The starting design was an antibody Fv set against a helix and a neighbouring strand of ketohydroxyglutarate aldolase from Ornithinimicrobium cerasi. All structures here were modelled, and whether a replacement helped, hurt or made no difference was decided by computation rather than measurement.

Target: MTSRRVTVTVDDGHVDAVLDVAAELARRGMTVESVLQALGIVTGTADHPEELRDVPGVLSVDAEQDVRLAPPGADVQAAEVSPDG

Starting design: VH: DVQLQESGPSLVKPSQTLSLTCSVTGDSDSGGSLSWIRKFPGNRLEYMGFVFSSGSTNYNPSLKSRISITRDTSKNQYYLDLNSVTTEDTATYYCANGRGDYWGQGTLVTVSA VL: DIVLTQSPATLSVTPGNSVSLSCRASQSVFFLLHWYQQKSHESPRLLIKYASRLLSGIPSRFSGSGSGTDFTLSINSVETEDFGMYFCQQEQGAIYTFGGGTKLEIK

Here is the predicted structure of the unmutated complex.
């Protein structure tokens, strides 16, 4: 049960149908939290981000890692990781 | 341009398996997404589950131990099996495409001893 | 489960008047809320997707609004063919649910 934050980018050919793409992402298990329609970006969380790549209109799926960061002191990264959260 | 039609028995006895078929014609895609929904007496609708074009399924957790949705892409047919029925499963059963803009006419299934 | 609460349960209206039907979600469904109409002896008919997108062929007197948890279906100048049941439905996450419905009937 490892829900990860994901950012989905919709390709140029589907910008006018971003809401349809977001709905299909939700059917595939994404919890949708925001849609930036003008930018073609859908954000939220998913347990299986890899299953979102096959949704028609998806250009890319970028998933954050949950527990792989070693936060530097004062919120700084030692080994070029980014524990911003 | 897409037509859906439910078929199957109208009467099922308690503890048996309810089995329904959804036939799709005028199809724009083979293996398309299909949902099963039922309407109880008293106008309550329940989303039962669906099958993706990949063949993967998603079931309502309240039904997950009893439900199976399968498909035969060569016949463009989809199947609903609901095991161990009780009188509480009496409902009108619908199939619908994944977008929800095409529905079958519905078939009433009565579960009675 | 995300619970959708529709109000009122029954709405009596004289044709020509305007009405609004409410759907409230127990947690945010963002814009993934749809409205269906079901007349007696018919299958549900999708009216509005994504809170506010009117489907092709649906009369312009229907409109939808809202996001998050509070949604409204409005019918401007109700016509006699509009009487029946209205359901909201959400598609957030893997579990889809319907509201309990509002019965629109002649006053």
């Amino acid at each position: 049960m490892t829900s990860r934050r994901v950012t989905v980018t919709v390709d140029d050919g589907h910008v006018d149908a971003v809401l349809d793409v977001a709905a299909e992402l939700a059917r595939r298990g994404m919890t949708v939290e925001s849609v930036l329609q003008a930018l073609g970006i859908v954000t939220g969380t998913a347990d299986h981000p890899e299953e979102l790549r096959d949704v028609p209109g998806v250009l890319s799926v970028d998933a954050e890692q949950d527990v792989r960061l070693a936060p530097p002191g004062a919120d700084v990264q030692a080994a070029e990781v980014s524990p911003d959260g | 341009d897409v037509q859906l039609q439910e078929s199957g028995p109208s009467l099922v006895k308690p503890s048996q398996t309810l089995s329904l078929t959804c036939s799709v014609t005028g199809d724009s895609d083979s293996g398309g997404s299909l949902s099963w929904i039922r309407k109880f007496p008293g106008n309550r609708l329940e989303y039962m589950g669906f099958v993706f074009s990949s063949g993967s399924t998603n079931y309502n957790p309240s039904l997950k131990s009893r439900i199976s949705i399968t498909r035969d892409t060569s016949k463009n047919q989809y199947y609903l099996d609901l095991n161990s029925v009780t009188t509480e499963d009496t409902a009108t059963y619908y199939c619908a495409n994944g977008r929800g803009d095409y529905w079958g006419q519905g078939t009433l299934v009565t579960v009675s001893a | 489960d995300i619970v959708l609460t529709q109000s009122p349960a029954t709405l009596s209206v004289t044709p020509g008047n305007s009405v609004s039907l409410s759907c409230r979600a127990s947690q945010s469904v963002f814009f993934l809320l749809h409205w269906y109409q079901q007349k007696s002896h018919e299958s549900p008919r999708l009216l509005i997707k994504y809170a506010s997108r009117l489907l092709s062929g649906i009369p312009s007197r229907f409109s939808g609004s809202g996001s998050g948890t509070d949604f409204t279906l409005s019918i401007n100048s109700v016509e006699t063919e509009d009487f029946g049941m209205y359901f909201c439905q959400q598609e957030q996450g893997a579990i889809y649910t319907f509201g309990g419905g509002t019965k629109l009937e002649i006053k």

Numbering runs sequentially along each chain, not by an antibody scheme. The target's Arg27 sat among heavy-chain Ser33, Phe50, Phe52 and Gly98 and light-chain Tyr96, held by hydrogen bonds and packing. Light-chain Tyr50 lay against Leu19, Asp20 and Ala23 on the helix, while light-chain Phe30, Phe31, Leu32 and Gln92 reached the strand around Val32.

## Round 1: both chains

Heavy-chain S35D with light-chain F30L/A94P/Y96E ranked far higher than the start and became the running best. Heavy-chain Ser35 had only grazed the target's Arg27 and light-chain Tyr96 had leaned on it, whereas Asp35 and Glu96 formed salt bridges with it. Arg27 also gained a salt bridge from light-chain Glu91 and a hydrogen bond from heavy-chain Tyr47, and light-chain Arg53 paired with the target's Asp20.

Light-chain Leu30 covered less of the strand than Phe had, and Pro94 lost alanine's faint touch on the target's Ala26. Surrounding the positive arginine with carboxylates probably drove the gain, though no replacement was tested alone.

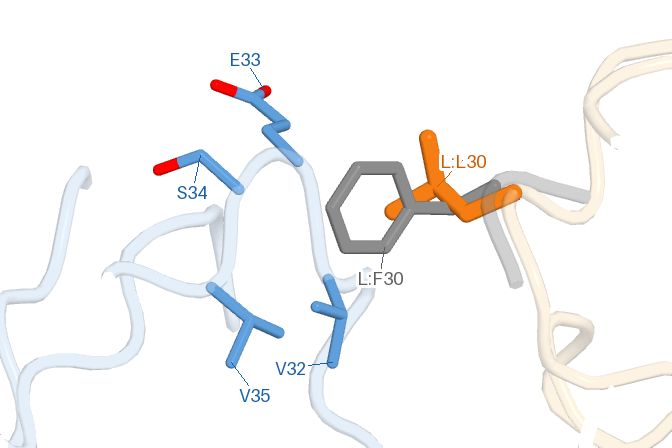
Light-chain F30L beside the target's Val32, Glu33, Ser34 and Val35, with the old side chain gray, the new one orange and target residues blue. Each close-up shows one of several predicted models, with close polar atoms joined by dashes; some don't hold up in repeat predictions, and the text doesn't count them.

## Round 2: light-chain 53

Light-chain R53D ranked about level with the running best and was not kept. The salt bridge to the target's Asp20 disappeared, and the aspartate only brushed Leu19. Since even reversing the charge was tolerated, that bridge apparently contributed little.

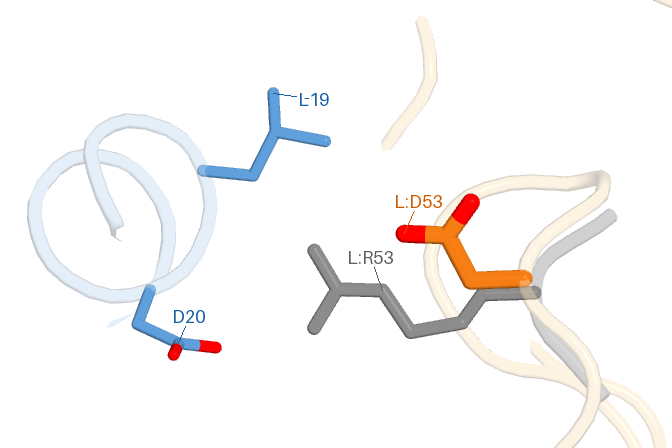
Light-chain R53D near the target's Leu19 and Asp20.

## Round 3: across the light chain

Light-chain L30F/Y50Q/R53L/E91Y was predicted to weaken binding and was dropped. Phe30 regained the target's Ser34, and Gln50 hydrogen-bonded to Asp20 and the Leu19 backbone. Leu53 rested on Leu19, while light-chain Lys49 took over the bridge to Asp20. Tyr91 lay against Ala23 and Arg27 without glutamate's salt bridge, and heavy-chain Tyr47 lost its bond to Arg27. Poorer polar pairing with the arginine is a plausible cause, but the effects could not be separated.

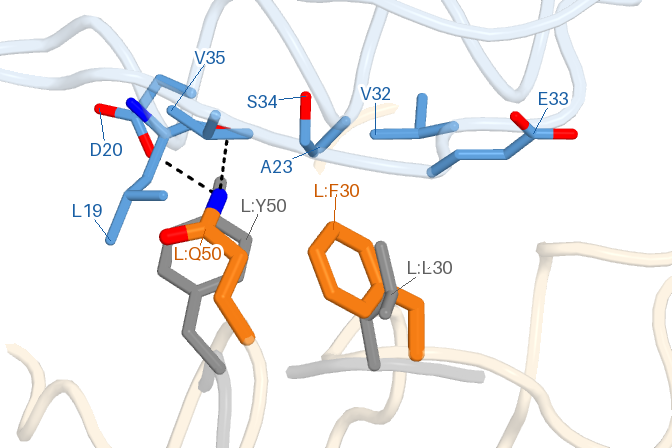
Light-chain Y50Q/L30F with the target's Leu19, Asp20, Ala23 and Val32 through Val35.

## Round 4: heavy-chain 50

Heavy-chain F50Y left the ranking essentially unchanged, so Phe stayed. The ring still lay against the target's Arg27, and the tyrosine added a hydrogen bond to its backbone. Heavy-chain Tyr47 lost its own bond to Arg27, which may have cancelled any benefit.

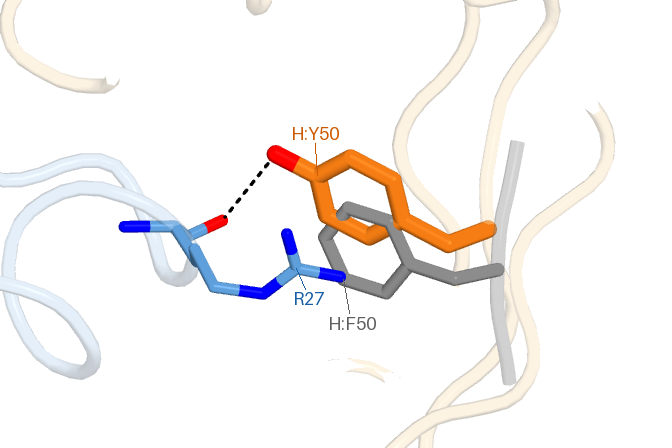
Heavy-chain F50Y beside the target's Arg27.

## Round 5: light-chain 50

With light-chain Y50R, the design ranked far lower. Tyrosine had covered the target's Leu19, Asp20 and Ala23 and hydrogen-bonded to Asp20. Arginine made a salt bridge to Asp20 and kept Leu19 but left Ala23, and light-chain Leu30 came away from Val32. A charge pair seemed a poor substitute for a broad ring on the helix.

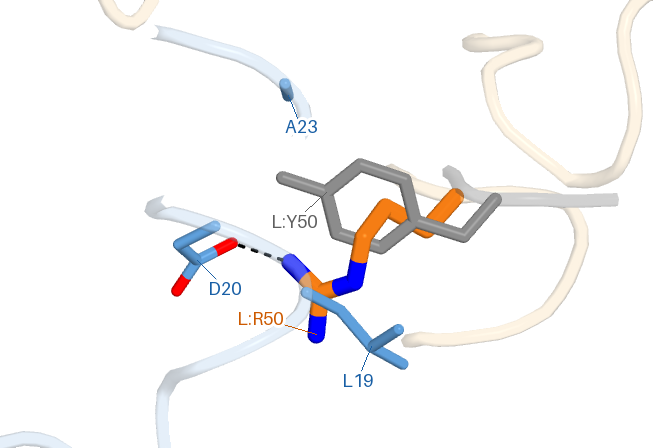
Light-chain Y50R against the target's Leu19, Asp20 and Ala23.

## Round 6: heavy-chain 50

Heavy-chain F50E was predicted to weaken binding sharply. The complex could not be modelled reliably, so the glutamate's contacts were unknown. It removed a ring from the target's Arg27 and added acid to an already acidic pocket, and either might have been responsible.

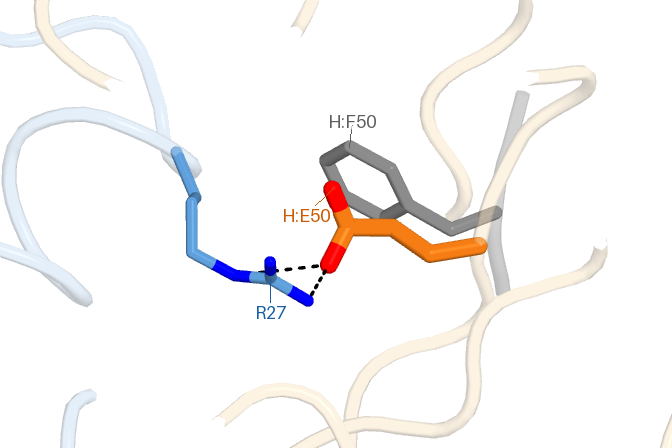
Heavy-chain F50E with the target's Arg27.

## Round 7: both chains

Heavy-chain G31E/D35N/G98F with light-chain L32N ranked far below the running best. Beforehand, heavy-chain Asp35 had bridged to the target's Arg27, Gly98 had grazed it and Gly31 had made no lasting contact, while light-chain Leu32 had touched Ala23. The new placement was too uncertain to interpret. Lost charge or added bulk near Arg27 could have hurt, but no single replacement could be blamed.

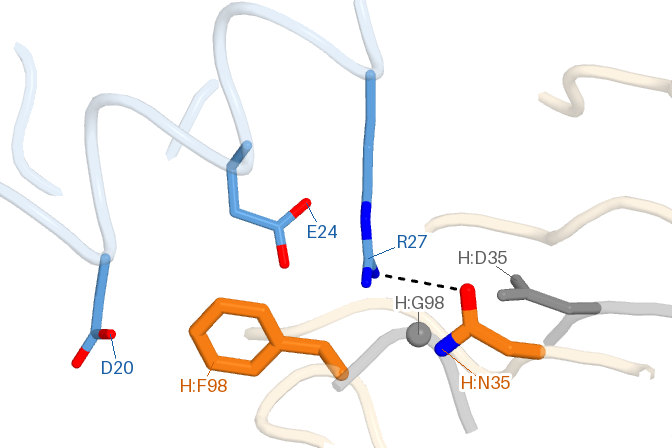
Heavy-chain G98F/D35N near the target's Asp20, Glu24 and Arg27.

## Round 8: light-chain 31

Light-chain F31L was predicted to strengthen binding, and it entered the running best. Phenylalanine had touched the target's Leu19 and Val35, and leucine kept only Leu19. Nearby, light-chain Gln92 gained a backbone-to-backbone hydrogen bond with Val32 and Pro94 met Gly29, while Leu32 left Ala23. The smaller side chain may have let the light-chain loops settle more comfortably.

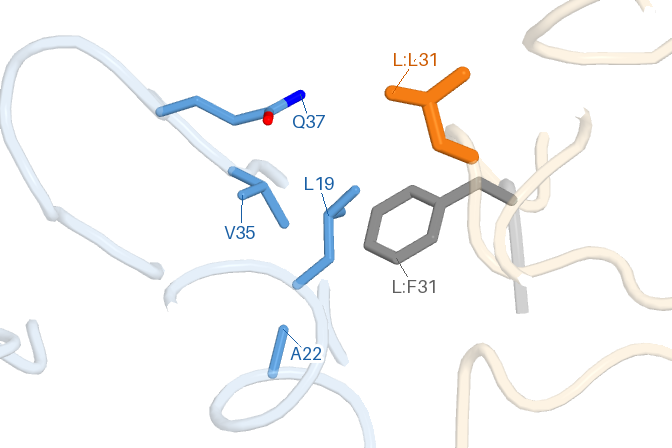
Light-chain F31L among the target's Leu19, Ala22, Val35 and Gln37.

## Round 9: heavy-chain 52

The ranking fell with heavy-chain F52D. The ring had lain against the target's Arg27 and Arg28, whereas aspartate only bridged to Arg28. Aromatic faces pack well against arginine side chains, and that appeared to be worth more here than a charge pair.

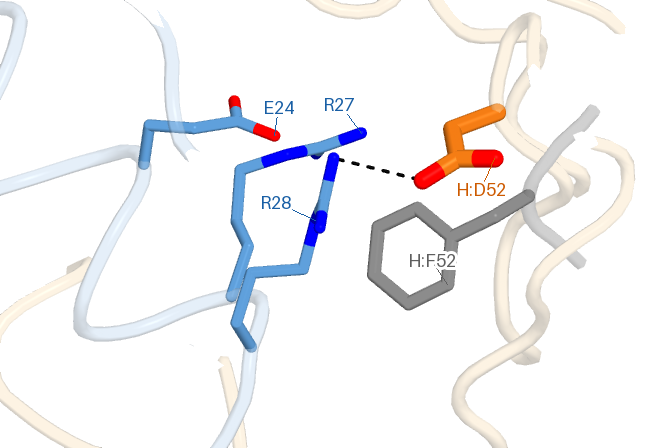
Heavy-chain F52D near the target's Glu24, Arg27 and Arg28.

## Round 10: light-chain 50

Light-chain Y50R, now alongside Leu31, ranked far lower than the running best. Arginine touched the target's Leu19 and Asp20 and formed the salt bridge, but again missed the Ala23 contact that tyrosine had made. No other contact was lost this time, which suggested a problem at the position itself.

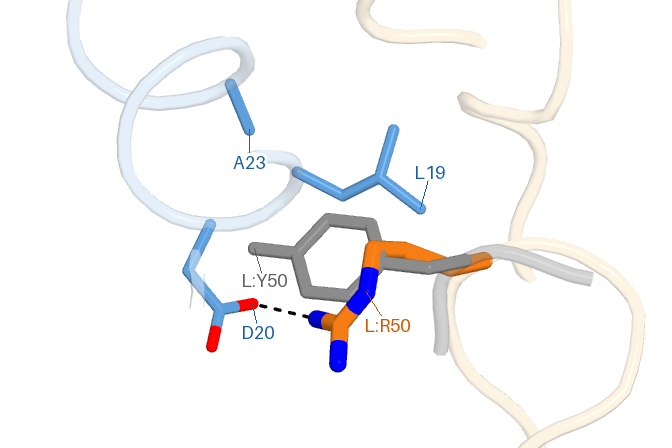
Light-chain Y50R with the target's Leu19, Asp20 and Ala23.

## Round 11: light-chain 32

A large weakening of binding was predicted for light-chain L32Y. Leucine had touched the target's Val32, while tyrosine reached Leu19, Ala22, Ala23 and Val35 and hydrogen-bonded to the Leu19 backbone. Its light-chain neighbours paid for this: Leu31 left Leu19, Glu91 lost its bridge to Arg27, and Gln92 lost its backbone bond to Val32. The ring probably wedged the surrounding interface apart.

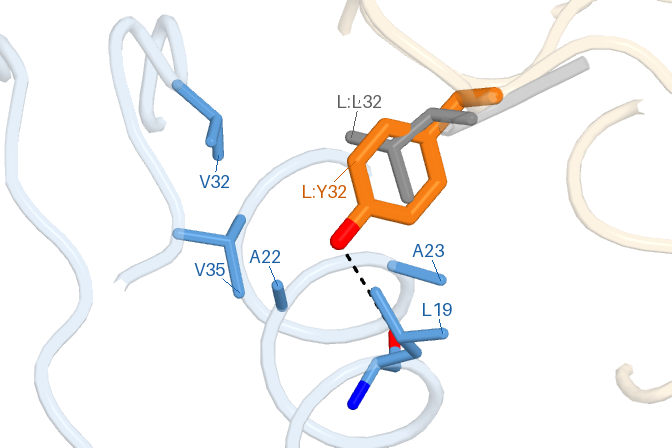
Light-chain L32Y among the target's Leu19, Ala22, Ala23, Val32 and Val35.

## Round 12: heavy-chain 50

Heavy-chain F50I ranked lower. Isoleucine hardly reached the target's Arg27, against which phenylalanine had rested. With tyrosine tolerated and glutamate not, this position seemed to need a flat aromatic face, and hydrophobicity alone did not suffice.

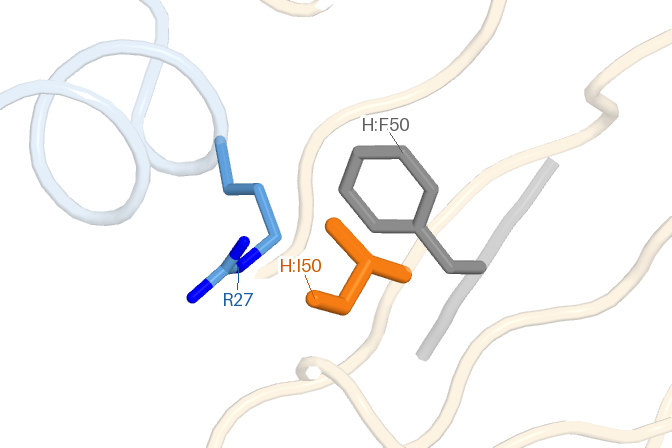
Heavy-chain F50I beside the target's Arg27.

## Round 13: light-chain 93

Light-chain G93V ranked higher and was carried into the running best. Glycine had skimmed the target's Ala26, Met30 and Thr31, yet valine made no consistent contact. Light-chain Pro94 shifted from Gly29 to Ala26, while Leu32 lost its contact with Val32 and Gln92 its backbone-to-backbone bond there. These contacts do not explain the gain, though valine may have stiffened the loop in a useful shape.

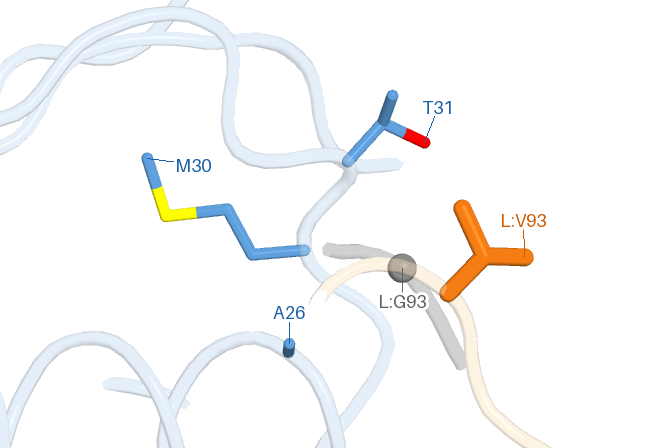
Light-chain G93V near the target's Ala26, Met30 and Thr31.

## Round 14: light-chain 50

Light-chain Y50K was predicted to weaken binding greatly. Like arginine, lysine bridged to the target's Asp20 and touched Leu19 but gave up tyrosine's contact with Ala23. Long, flexible cations apparently could not cover this largely nonpolar patch as the ring did.

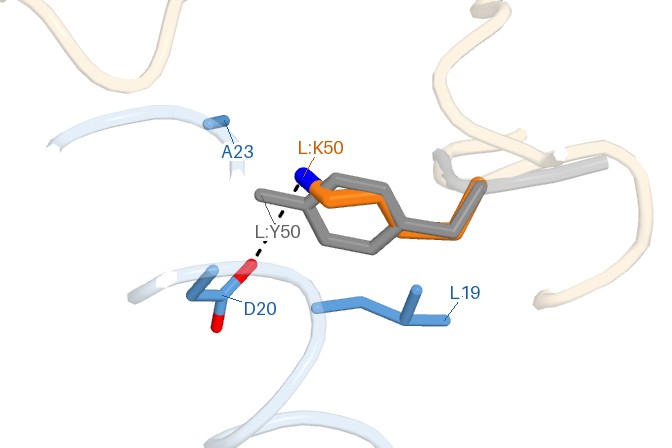
Light-chain Y50K against the target's Leu19, Asp20 and Ala23.

## Round 15: heavy-chain 31

Heavy-chain G31W made no clear difference to the ranking and was not adopted. Glycine had only just reached the target's Glu24 and Arg28. Tryptophan lay against Glu24 and Pro56, and its backbone hydrogen-bonded to Arg28, but heavy-chain Tyr47 lost its bond to Arg27. Extra contact at the rim may have been offset at the centre.

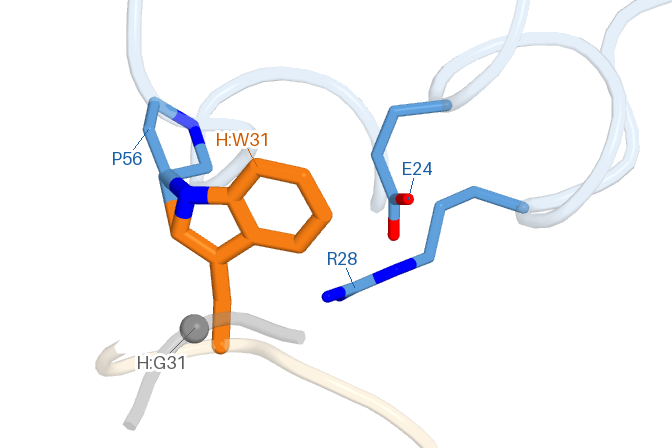
Heavy-chain G31W near the target's Glu24, Arg28 and Pro56.

## Round 16: light-chain 31

Light-chain L31F, restoring the original residue, ranked far lower. The ring kept the target's Leu19 and regained Val35, so the contacts alone do not account for the drop. The result agreed with round 8, suggesting that leucine's smaller shape fitted better.

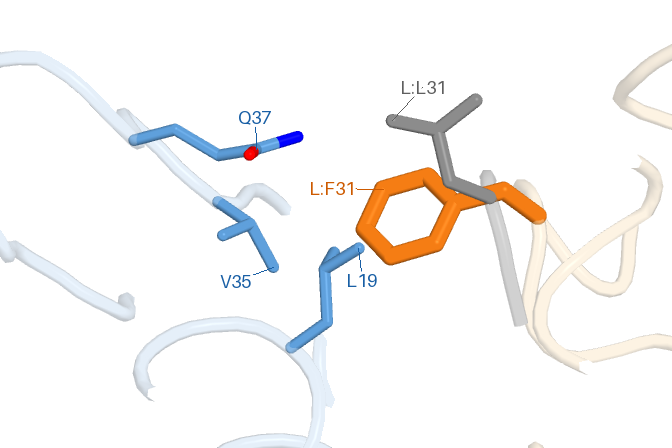
Light-chain L31F beside the target's Leu19, Val35 and Gln37.

## The resulting design

The best design overall came from round 13 and carried heavy-chain S35D and light-chain F30L/F31L/G93V/A94P/Y96E. It ranked far higher than the start, and its interface was predicted with confidence.

Final design: VH: DVQLQESGPSLVKPSQTLSLTCSVTGDSDSGGSLDWIRKFPGNRLEYMGFVFSSGSTNYNPSLKSRISITRDTSKNQYYLDLNSVTTEDTATYYCANGRGDYWGQGTLVTVSA VL: DIVLTQSPATLSVTPGNSVSLSCRASQSVLLLLHWYQQKSHESPRLLIKYASRLLSGIPSRFSGSGSGTDFTLSINSVETEDFGMYFCQQEQVPIETFGGGTKLEIK

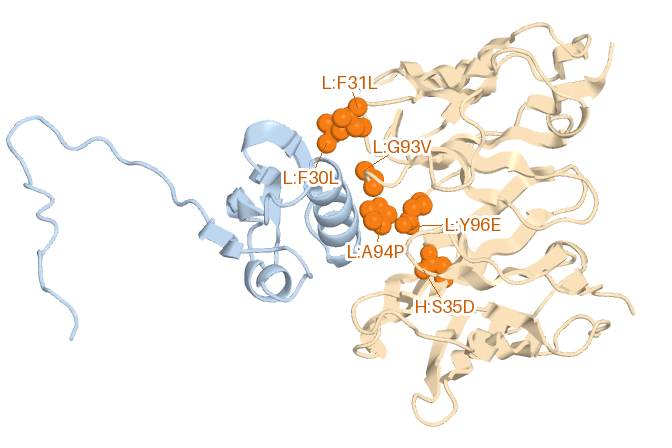
The whole final complex, with the target pale blue, the binder pale orange and side chains that differ from the start as orange spheres.

## What the predictions favored

The target's Arg27 was the centre of the interface. The predictions favored surrounding it with carboxylates at heavy-chain 35 and light-chain 91 and 96, although these were never tested singly, with hydrogen bonds from heavy-chain Ser33 and Tyr47 alongside. They also favored aromatic walls: Phe or Tyr at heavy-chain 50, and Phe at heavy-chain 52, which reached Arg28 too.

Over the target's Leu19, Asp20 and Ala23, the preference was for Tyr at light-chain 50, flanked by Leu at 31 and 32. Light-chain Leu30 and Gln92 held the strand at Val32, and Val was preferred to Gly at light-chain 93. Charge at light-chain 53 and bulk at heavy-chain 31 mattered little.

The predictions argued against trading the rings at heavy-chain 50 and 52 or light-chain 50 for charged side chains, even where a salt bridge formed, and against placing Phe at light-chain 31 or Tyr at light-chain 32, even though both touched more of the target.